# Tuning a nanobody against a sce7726 family protein

The target is a sce7726 family protein from Pseudomonadota, and the sequence here may be just one domain of it. The site spans a helix, neighbouring strands and nearby loops.

Target: MRKTKIDSSTADMEIRSALHKKIIKNHQKGNDTLIINELGLAHGRNRIDVAVLDKHIHGYEIKSSKDTLARLSGQLNEYKKSLQKLTIVTAENHLAEILNNTPVWCGVTLAIKGPRGGITFKTIRRALLNPSADAFSIAHLLWRNETLQILKNNGINGHDLSGARKSLYLKLVDLLTINELVSNIKLYFRAREDWRVDLQPFENDD

Starting nanobody: QVQLVESGGGLVQAGGSLRLSCAASGSSVSTLDLGWYRQAPGKQRELVAAILVGVPSVYADSVKGRFTLSRDNAKNTVYLQMNSLKPEDTAVYYCNVLIDPKYWGQGTQVTVSS

Modelled complex:
Amino acid sequence: MRKTKIDSSTADMEIRSALHKKIIKNHQKGNDTLIINELGLAHGRNRIDVAVLDKHIHGYEIKSSKDTLARLSGQLNEYKKSLQKLTIVTAENHLAEILNNTPVWCGVTLAIKGPRGGITFKTIRRALLNPSADAFSIAHLLWRNETLQILKNNGINGHDLSGARKSLYLKLVDLLTINELVSNIKLYFRAREDWRVDLQPFENDD
Amino acid sequence: QVQLVESGGGLVQAGGSLRLSCAASGSSVSTLDLGWYRQAPGKQRELVAAILVGVPSVYADSVKGRFTLSRDNAKNTVYLQMNSLKPEDTAVYYCNVLIDPKYWGQGTQVTVSS
Repeated sequence: MRKTKIDSSTADMEIRSALHKKIIKNHQKGNDTLIINELGLAHGRNRIDVAVLDKHIHGYEIKSSKDTLARLSGQLNEYKKSLQKLTIVTAENHLAEILNNTPVWCGVTLAIKGPRGGITFKTIRRALLNPSADAFSIAHLLWRNETLQILKNNGINGHDLSGARKSLYLKLVDLLTINELVSNIKLYFRAREDWRVDLQPFENDD
Repeated sequence: QVQLVESGGGLVQAGGSLRLSCAASGSSVSTLDLGWYRQAPGKQRELVAAILVGVPSVYADSVKGRFTLSRDNAKNTVYLQMNSLKPEDTAVYYCNVLIDPKYWGQGTQVTVSS
């Protein structure tokens, strides 16, 4: 008998819970770290399972034993634009395919169910900086009002602030290094009251 | 530093079998996560099978049920038993550490004739 979709969803939540514990434990000394579930990328068209914002934006995608890898290539194409690091956290049955079909900068971590039923992790390939990370795509993590405030804080005034969100992002990336952009993203994410506000594409910017 | 040497390749007819060896020195195979990789002409190197400490071995879909990994701690060697070989298994086979492999040996050629 084949296992059902419900088993896959349960396994994903187990891996996610254990992953959060590992991330928190690893970053307890780093007091300037944000951990965000279901971070929207590309105006919410894609979501990464867990994002860790430290020096870099590091996304974690979970592939439980019941997941298919049919969407992996498409997910990678979207993630590589908006993430400085990416780690695929995988169950055993996907390890070979994931290693063979992800770039060398993409981290791969094996999630192992131990004899006592807990989830432990083994880093198979560590994540490196993504050479394709795109500051314009990273800027899309910011809301319009946050973008405006960053521009004002950096001396941009008046008519230069009246454009559509896309033109404001272009001004940001012209003004800031990628490191400065990430620092500002962390600052405004800490100030948000609701981490789950969707960064939907603008209705008039289709 | 661990040193790994592949051997056991050769020419075999389709349906046949070969046993590849990965002899380790400088560290015990009982403590290593090791992978067998292969590279066919014009293709990228791919992981074929991995033997992991404390976890069942993993296999690429293309070889599941045909290839089997084992350790011999006394000889400090990992074996890849390859059964029911197909022409598409023709490649140079490499043994390496699974975690961050940097340096590759010459490998061992496996040729499967139809």

Nothing here is measured in a lab: every structure and outcome is computed by a predictive model. Numbering runs sequentially along each chain, without an antibody scheme. Each step makes changes to the nanobody, or binder, and compares the result with the running best, initially the starting design.

## 1. After Asp33 to Trp and Asp100 to Trp, does the binder bind more or less avidly?

Prediction: Far less avidly, it seems. The binder's Asp33, in CDR1, forms a salt bridge with target Lys122, and its Asp100, in CDR3, forms one with target Arg126. Bulky, uncharged tryptophans can keep neither, and the model finds no reliable binding arrangement. The starting design stays.

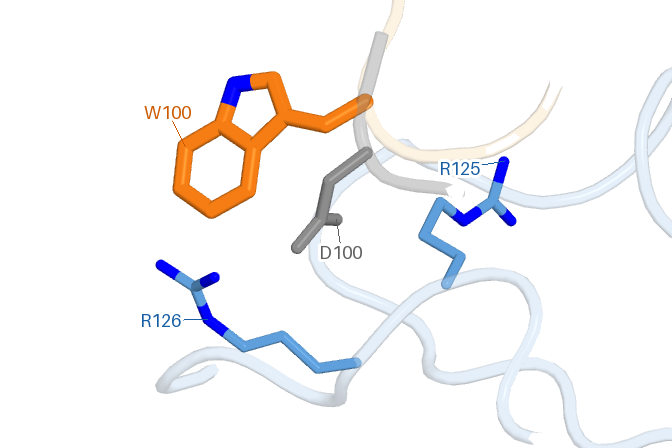
Asp100 to Trp near target Arg125 and Arg126, with the old side chain gray, the new one orange and target residues blue. Only one of the repeated predictions is pictured each time, with dashes for its possible hydrogen bonds; a bond that most other predictions lack is treated as absent in the text.

## 2. Should I expect Leu52 to Phe and Val58 to Ile to boost binding?

Prediction: No, expect a steep decline. In the binder's CDR2, Leu52 grazes target Leu95 and Leu110, while Val58 rests against target Glu92. Both replacements are hydrophobic but larger, so crowding may be why the variant has no dependable placement. Neither is kept.

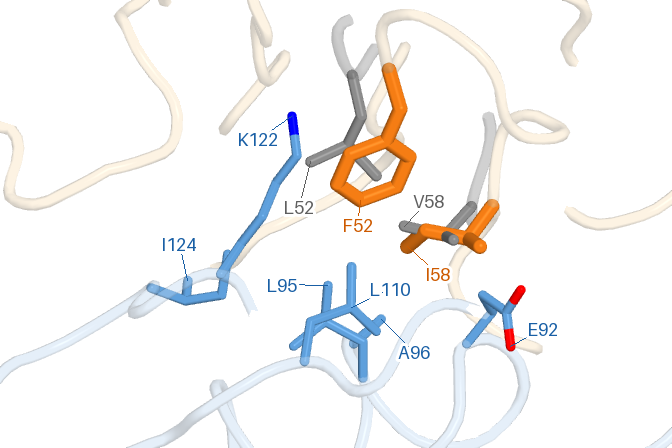
Val58 to Ile and Leu52 to Phe, with target Glu92, Leu95, Ala96, Leu110, Lys122 and Ile124.

## 3. What are Ile99 to Tyr and Lys102 to Leu likely to do to binding?

Prediction: Likely diminish it. In CDR3, binder residue 99 trades contact with target Ile124 for Arg125, while residue 102 has no stable partner before or after. Framework Leu47 gains contact with target Leu99, but binder Asp100 loses its salt bridge to Arg126. The aromatic ring may unsettle the loop. Both changes are dropped.

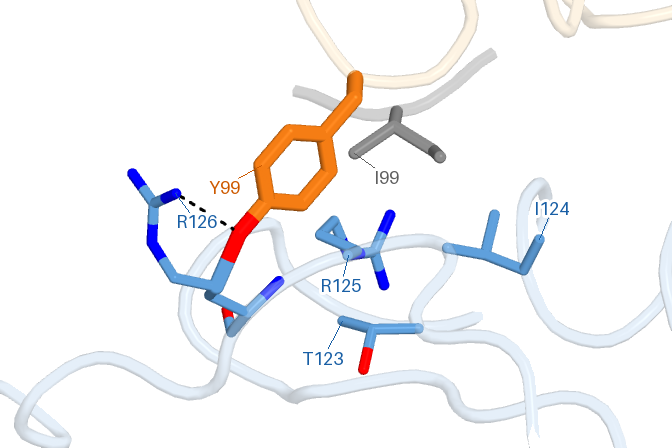
Ile99 to Tyr beside target Thr123, Ile124, Arg125 and Arg126.

## 4. Are Ile99 to Leu and Asp100 to Tyr, together, beneficial, detrimental or neutral?

Prediction: Beneficial. The binder's new Leu99 lies against target Arg125 and Arg126 and makes backbone-to-backbone hydrogen bonds with Ile124 and Arg126. Its Tyr100 gives up the salt bridge and leans on target Leu128.

Elsewhere, binder Pro101 meets target Arg125, Leu47 shifts from target Ala96 to Leu99, and Val58 leaves target Glu92. Binder Asp61 also escapes the like charge of target Glu97. The backbone pairing plausibly outweighs the lost bridge. This becomes the running best.

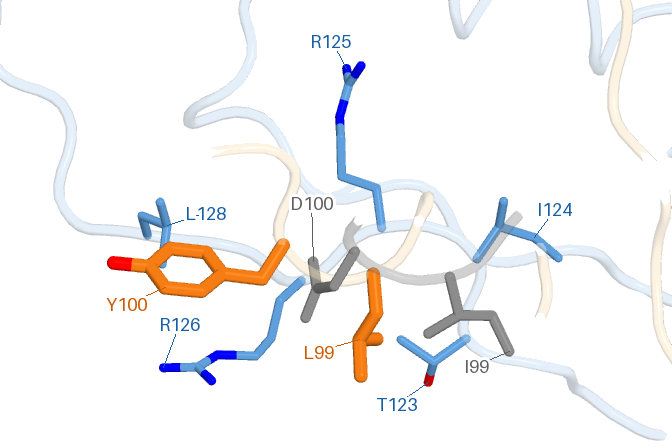
Ile99 to Leu and Asp100 to Tyr along target Thr123 to Arg126 and Leu128.

## 5. After Val55 to Ala and Pro101 to Gly, does the binder bind more or less avidly?

Prediction: Much less avidly, it seems. Binder Val55, in CDR2, sits on the hydrophobic target residues Leu110 and Ile112, and Pro101, in CDR3, sits on Arg125. Alanine offers less surface and glycine loosens the loop, either of which could explain why no convincing complex forms. The step 4 design stays.

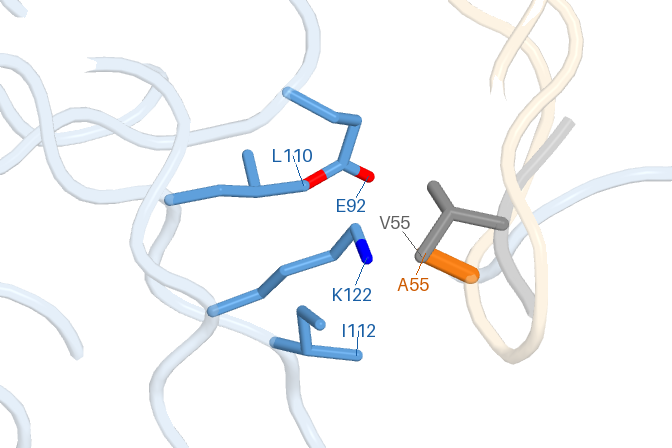
Val55 to Ala near target Glu92, Leu110, Ile112 and Lys122.

## 6. Should I expect Asp33 to Ile, Leu52 to Asn and Tyr100 to Arg to boost binding?

Prediction: No, expect a sharp fall. The binder loses the charge that pairs with target Lys122, and residue 52 turns polar beside target Leu95 and Ile124. Arginine replaces the ring on target Leu128, bringing positive charge near an already basic stretch. The model cannot place this variant reliably, and it is discarded.

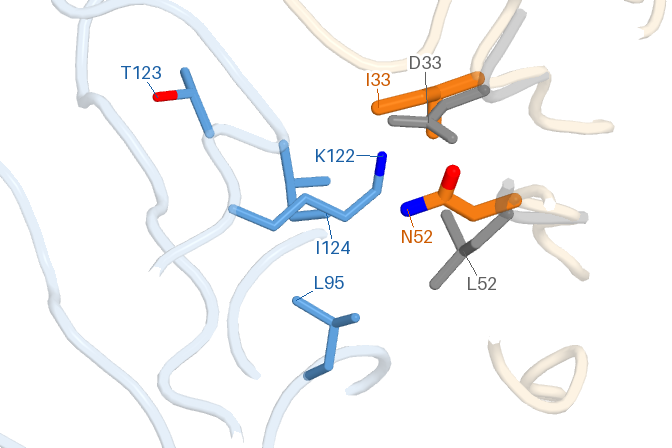
Asp33 to Ile and Leu52 to Asn, overlaid on the earlier design's pose, with target Leu95, Lys122, Thr123 and Ile124.

## 7. What are Tyr59 to Trp and Pro101 to Gly likely to do to binding?

Prediction: Likely diminish it greatly. Binder Tyr59, in CDR2, only brushes target Ala96, while Pro101 rests on target Arg125. No trustworthy arrangement emerges, so neither change stays. Glycine at 101 is shared with step 5, which hints that proline's rigidity matters, though it is never changed alone.

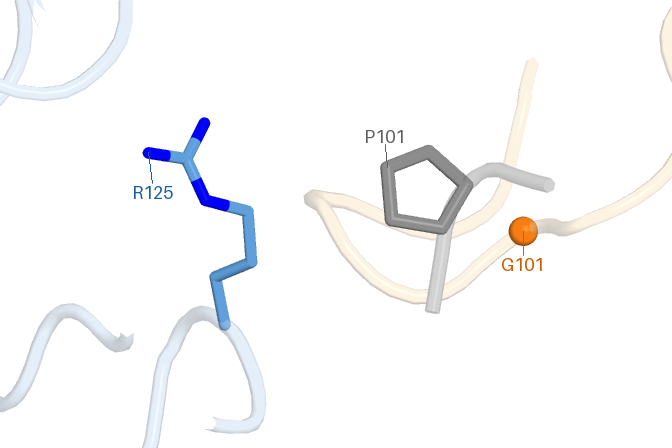
Pro101 to Gly, overlaid on the earlier design's pose, beside target Arg125.

## 8. Are Leu52 to Ala and Val58 to Ile, together, beneficial, detrimental or neutral?

Prediction: Strongly detrimental. In the running best, binder Leu52 lightly touches target Leu95, Lys122 and Ile124, and Val58 sits against Leu95 and Ala96 on the helix. The variant finds no settled position and is dropped. With step 2, this suggests that residue 52 needs a particular size, or that isoleucine fits poorly at 58, or both.

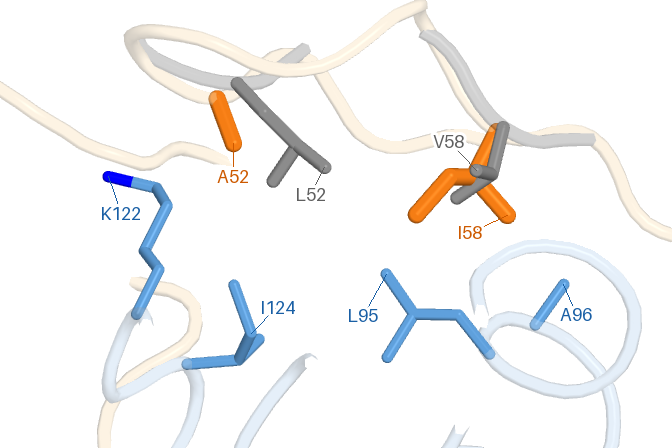
Val58 to Ile and Leu52 to Ala, overlaid on the earlier design's pose, with target Leu95, Ala96, Lys122 and Ile124.

## 9. After Asp33 to Val, Val55 to Phe and Tyr59 to Leu, does the binder bind more or less avidly?

Prediction: Far less avidly, it seems. Valine cannot pair with target Lys122, and phenylalanine may be too large for binder Val55's place on target Leu110 and Ile112. Tyr59 has only a faint contact with target Ala96 to lose. The model gives no credible complex, and the running best stands.

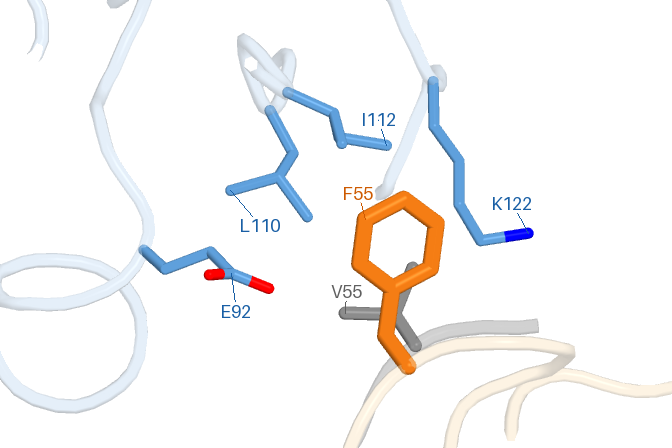
Val55 to Phe, overlaid on the earlier design's pose, with target Glu92, Leu110, Ile112 and Lys122.

## 10. Should I expect Asp33 to Gly, Tyr59 to Asp and Leu99 to Arg to boost binding?

Prediction: No, expect a large decline. Glycine removes the bridge to target Lys122, and aspartate puts a charge near target Ala96. Arginine replaces the binder leucine lying against target Arg125 and Arg126, where repulsion is plausible. The binder's placement becomes uncertain, and nothing carries forward.

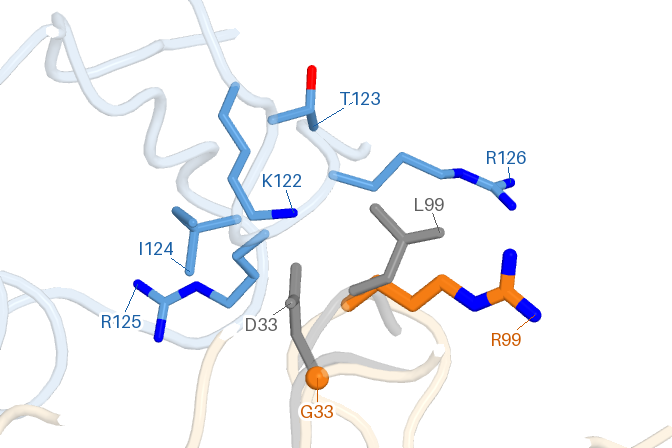
Leu99 to Arg and Asp33 to Gly, overlaid on the earlier design's pose, along target Lys122 to Arg126.

## 11. What are Tyr59 to Ile, Tyr100 to Asp and Lys102 to Arg likely to do to binding?

Prediction: Likely enhance it. Binder residue 100 leaves target Leu128 and, as aspartate again, restores the salt bridge with Arg126. Ile59 loses tyrosine's faint touch on target Ala96, and Arg102, like the lysine before it, has no lasting partner. The bridge is the most visible explanation, but it is not tested alone. All three changes enter the running best.

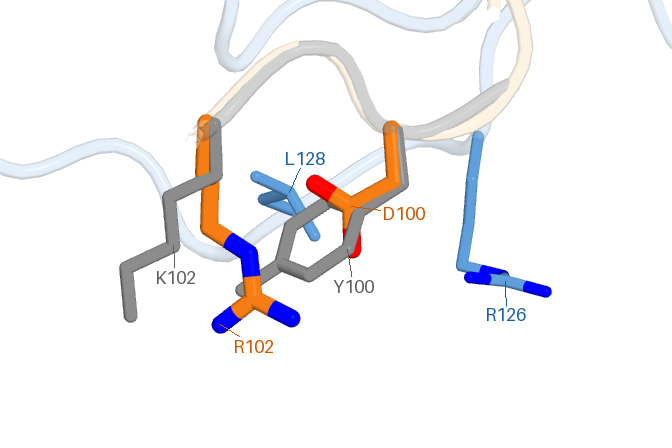
Tyr100 to Asp and Lys102 to Arg near target Arg126 and Leu128.

## 12. Are Leu98 to Met and Leu99 to Ile, together, beneficial, detrimental or neutral?

Prediction: Beneficial. In CDR3, binder Met98 keeps leucine's contact with target Ile124 and also reaches target Leu99 on the helix. Binder Ile99 retains the backbone hydrogen bonds and extends its contact from target Arg126 to Thr123 and Arg125. Flexible methionine may fill the space between helix and strand, while branched isoleucine suits an extended backbone. This is the new running best.

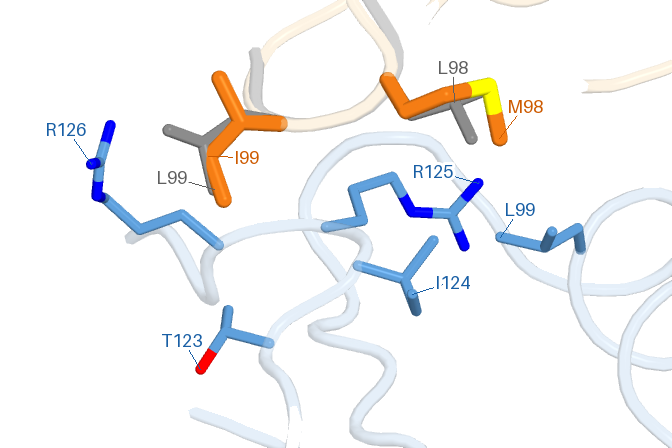
Leu99 to Ile and Leu98 to Met, with target Leu99 and Thr123 to Arg126.

## 13. After Asp33 to His and Ile99 to Tyr, does the binder bind more or less avidly?

Prediction: Much less avidly, it seems. Histidine lacks the negative charge that pairs with target Lys122. Tyrosine, also part of the decline in step 3, may be too bulky where binder Ile99 follows target Thr123 to Arg126. No reliable complex appears, and the step 12 design stays.

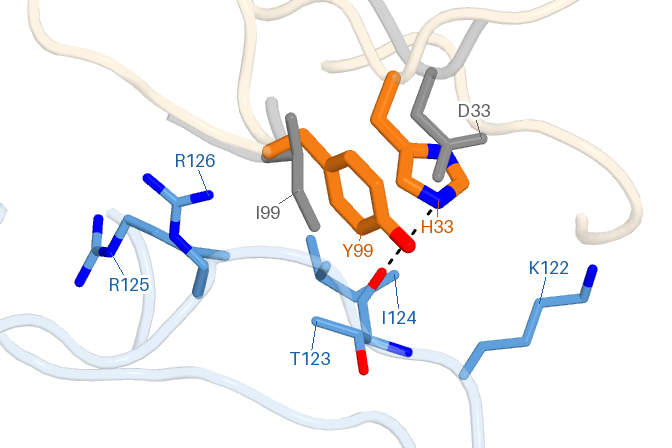
Ile99 to Tyr and Asp33 to His along target Lys122 to Arg126.

## 14. Should I expect Asp33 to Thr, Ile59 to Val and Met98 to Ile to boost binding?

Prediction: No, expect a steep decline. Binder Val59 skims target Ala96 as isoleucine does, and Ile98 keeps methionine's contacts with target Leu99 and Ile124. Thr33, however, has no stable contact, and binder Val58 slips off Ala96. With so much else preserved, the missing bridge to Lys122 is the leading suspect. The changes are dropped.

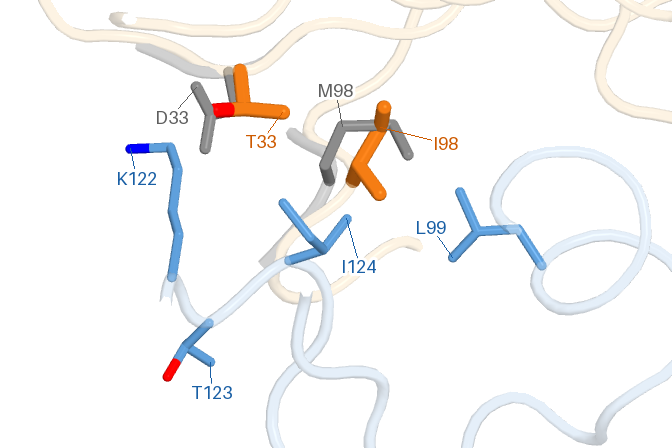
Met98 to Ile and Asp33 to Thr, with target Leu99, Lys122, Thr123 and Ile124.

## 15. What are Ser28 to Thr and Arg102 to Lys likely to do to binding?

Prediction: Likely diminish it. Binder residue 28, in CDR1, makes no consistent contact either way. In the running best, Arg102 now rests on target Leu128, and lysine loses that contact. Since the charge is unchanged, arginine's reach and flat end may be what helps. Neither change is kept.

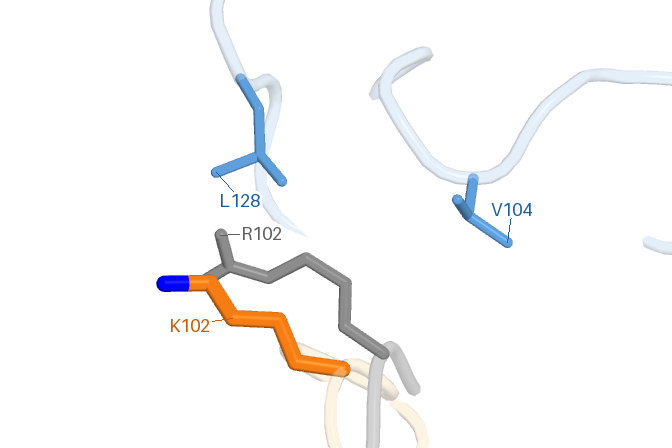
Arg102 to Lys near target Val104 and Leu128.

## 16. Are Leu52 to Asn and Ile99 to Met, together, beneficial, detrimental or neutral?

Prediction: Strongly detrimental. Binder Leu52 now sits against target Ile124, whereas polar asparagine only grazes Ile124 and Lys122. Binder Met99 holds on to target Thr123 and Arg126 but loses Arg125 and the backbone hydrogen bond with Ile124. The binder shifts, perhaps because both changes loosen its hold on Ile124. The running best stands.

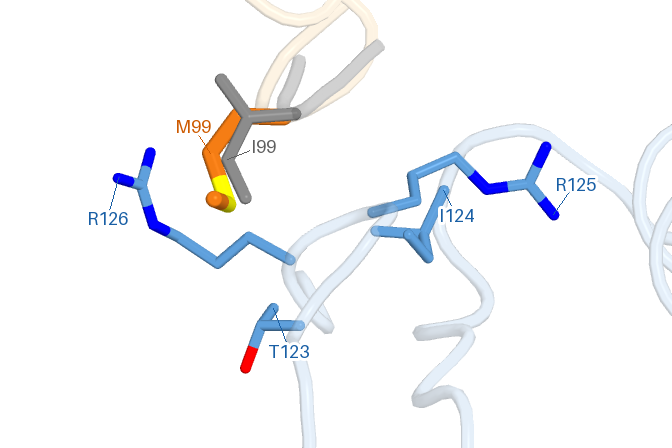
Ile99 to Met beside target Thr123, Ile124, Arg125 and Arg126.

## 17. After Asp33 to Tyr, Leu52 to Thr and Val55 to Leu, does the binder bind more or less avidly?

Prediction: Far less avidly, it seems. Tyrosine removes the bridge to target Lys122, threonine offers less hydrophobic surface to Ile124, and leucine adds bulk where binder Val55 meets target Leu110 and Lys122. Any of these could leave the model unable to seat the binder. None is kept.

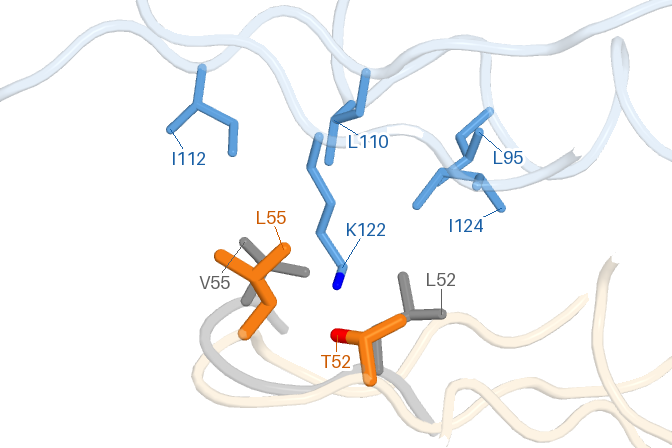
Val55 to Leu and Leu52 to Thr, overlaid on the earlier design's pose, with target Leu95, Leu110, Ile112, Lys122 and Ile124.

## 18. Should I expect Leu52 to Tyr, Pro101 to Asn and Arg102 to Met to boost binding?

Prediction: No, expect a sharp fall. These binder residues rest on target Ile124, Arg125 and Leu128, respectively. Tyrosine may crowd the strand, asparagine gives up proline's rigidity, and methionine lacks arginine's flat end. The variant has no dependable placement and is dropped.

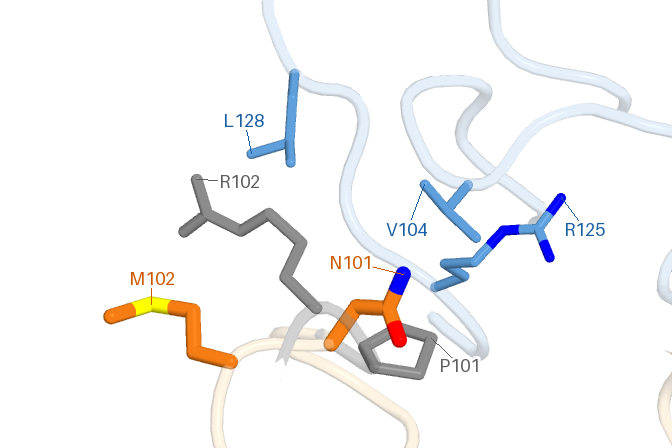
Pro101 to Asn and Arg102 to Met near target Val104, Arg125 and Leu128.

## What this target wants

The overall best is the step 12 design, with a confidently modelled interface and far better predicted binding than the start. Its net changes are Tyr59 to Ile, Leu98 to Met and Lys102 to Arg.

Final nanobody: QVQLVESGGGLVQAGGSLRLSCAASGSSVSTLDLGWYRQAPGKQRELVAAILVGVPSVIADSVKGRFTLSRDNAKNTVYLQMNSLKPEDTAVYYCNVMIDPRYWGQGTQVTVSS

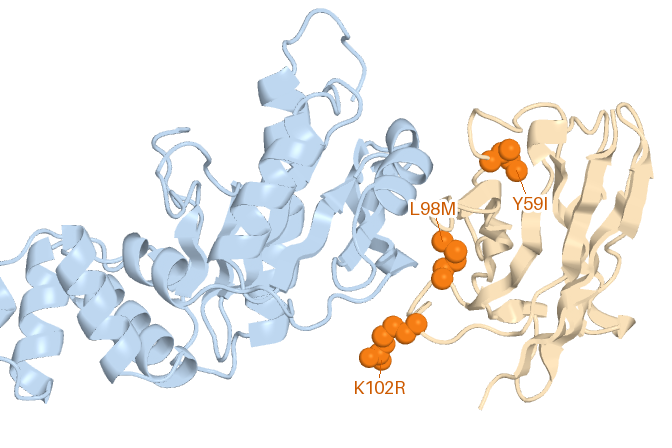
The final complex, with the target pale blue, the binder pale orange and side chains that differ from the start as orange spheres.

Every step combines changes, so these preferences are inferences. The predictions favor a CDR3 that pairs its backbone with target Ile124 and Arg126. On the binder, that goes with isoleucine or leucine at 99, flexible, hydrophobic Met98 against target Leu99 and Ile124, rigid Pro101 on Arg125, and Arg102 on Leu128. Aspartate suits binder position 100, though its bridge to Arg126 is not a steady feature of the final model.

They also favor an acidic Asp33 facing target Lys122 and a closely fitted, hydrophobic CDR2: Leu52 on target Ile124, Val55 on Leu110 and Lys122, and Val58 on Leu95 and Ala96. Binder Leu47, Val53 and Pro56 add support but are never varied.

The predictions argue against removing the binder's charge at 33, resizing its side chains at 52, 55 or 58, replacing Pro101, or putting tyrosine, arginine or methionine at 99.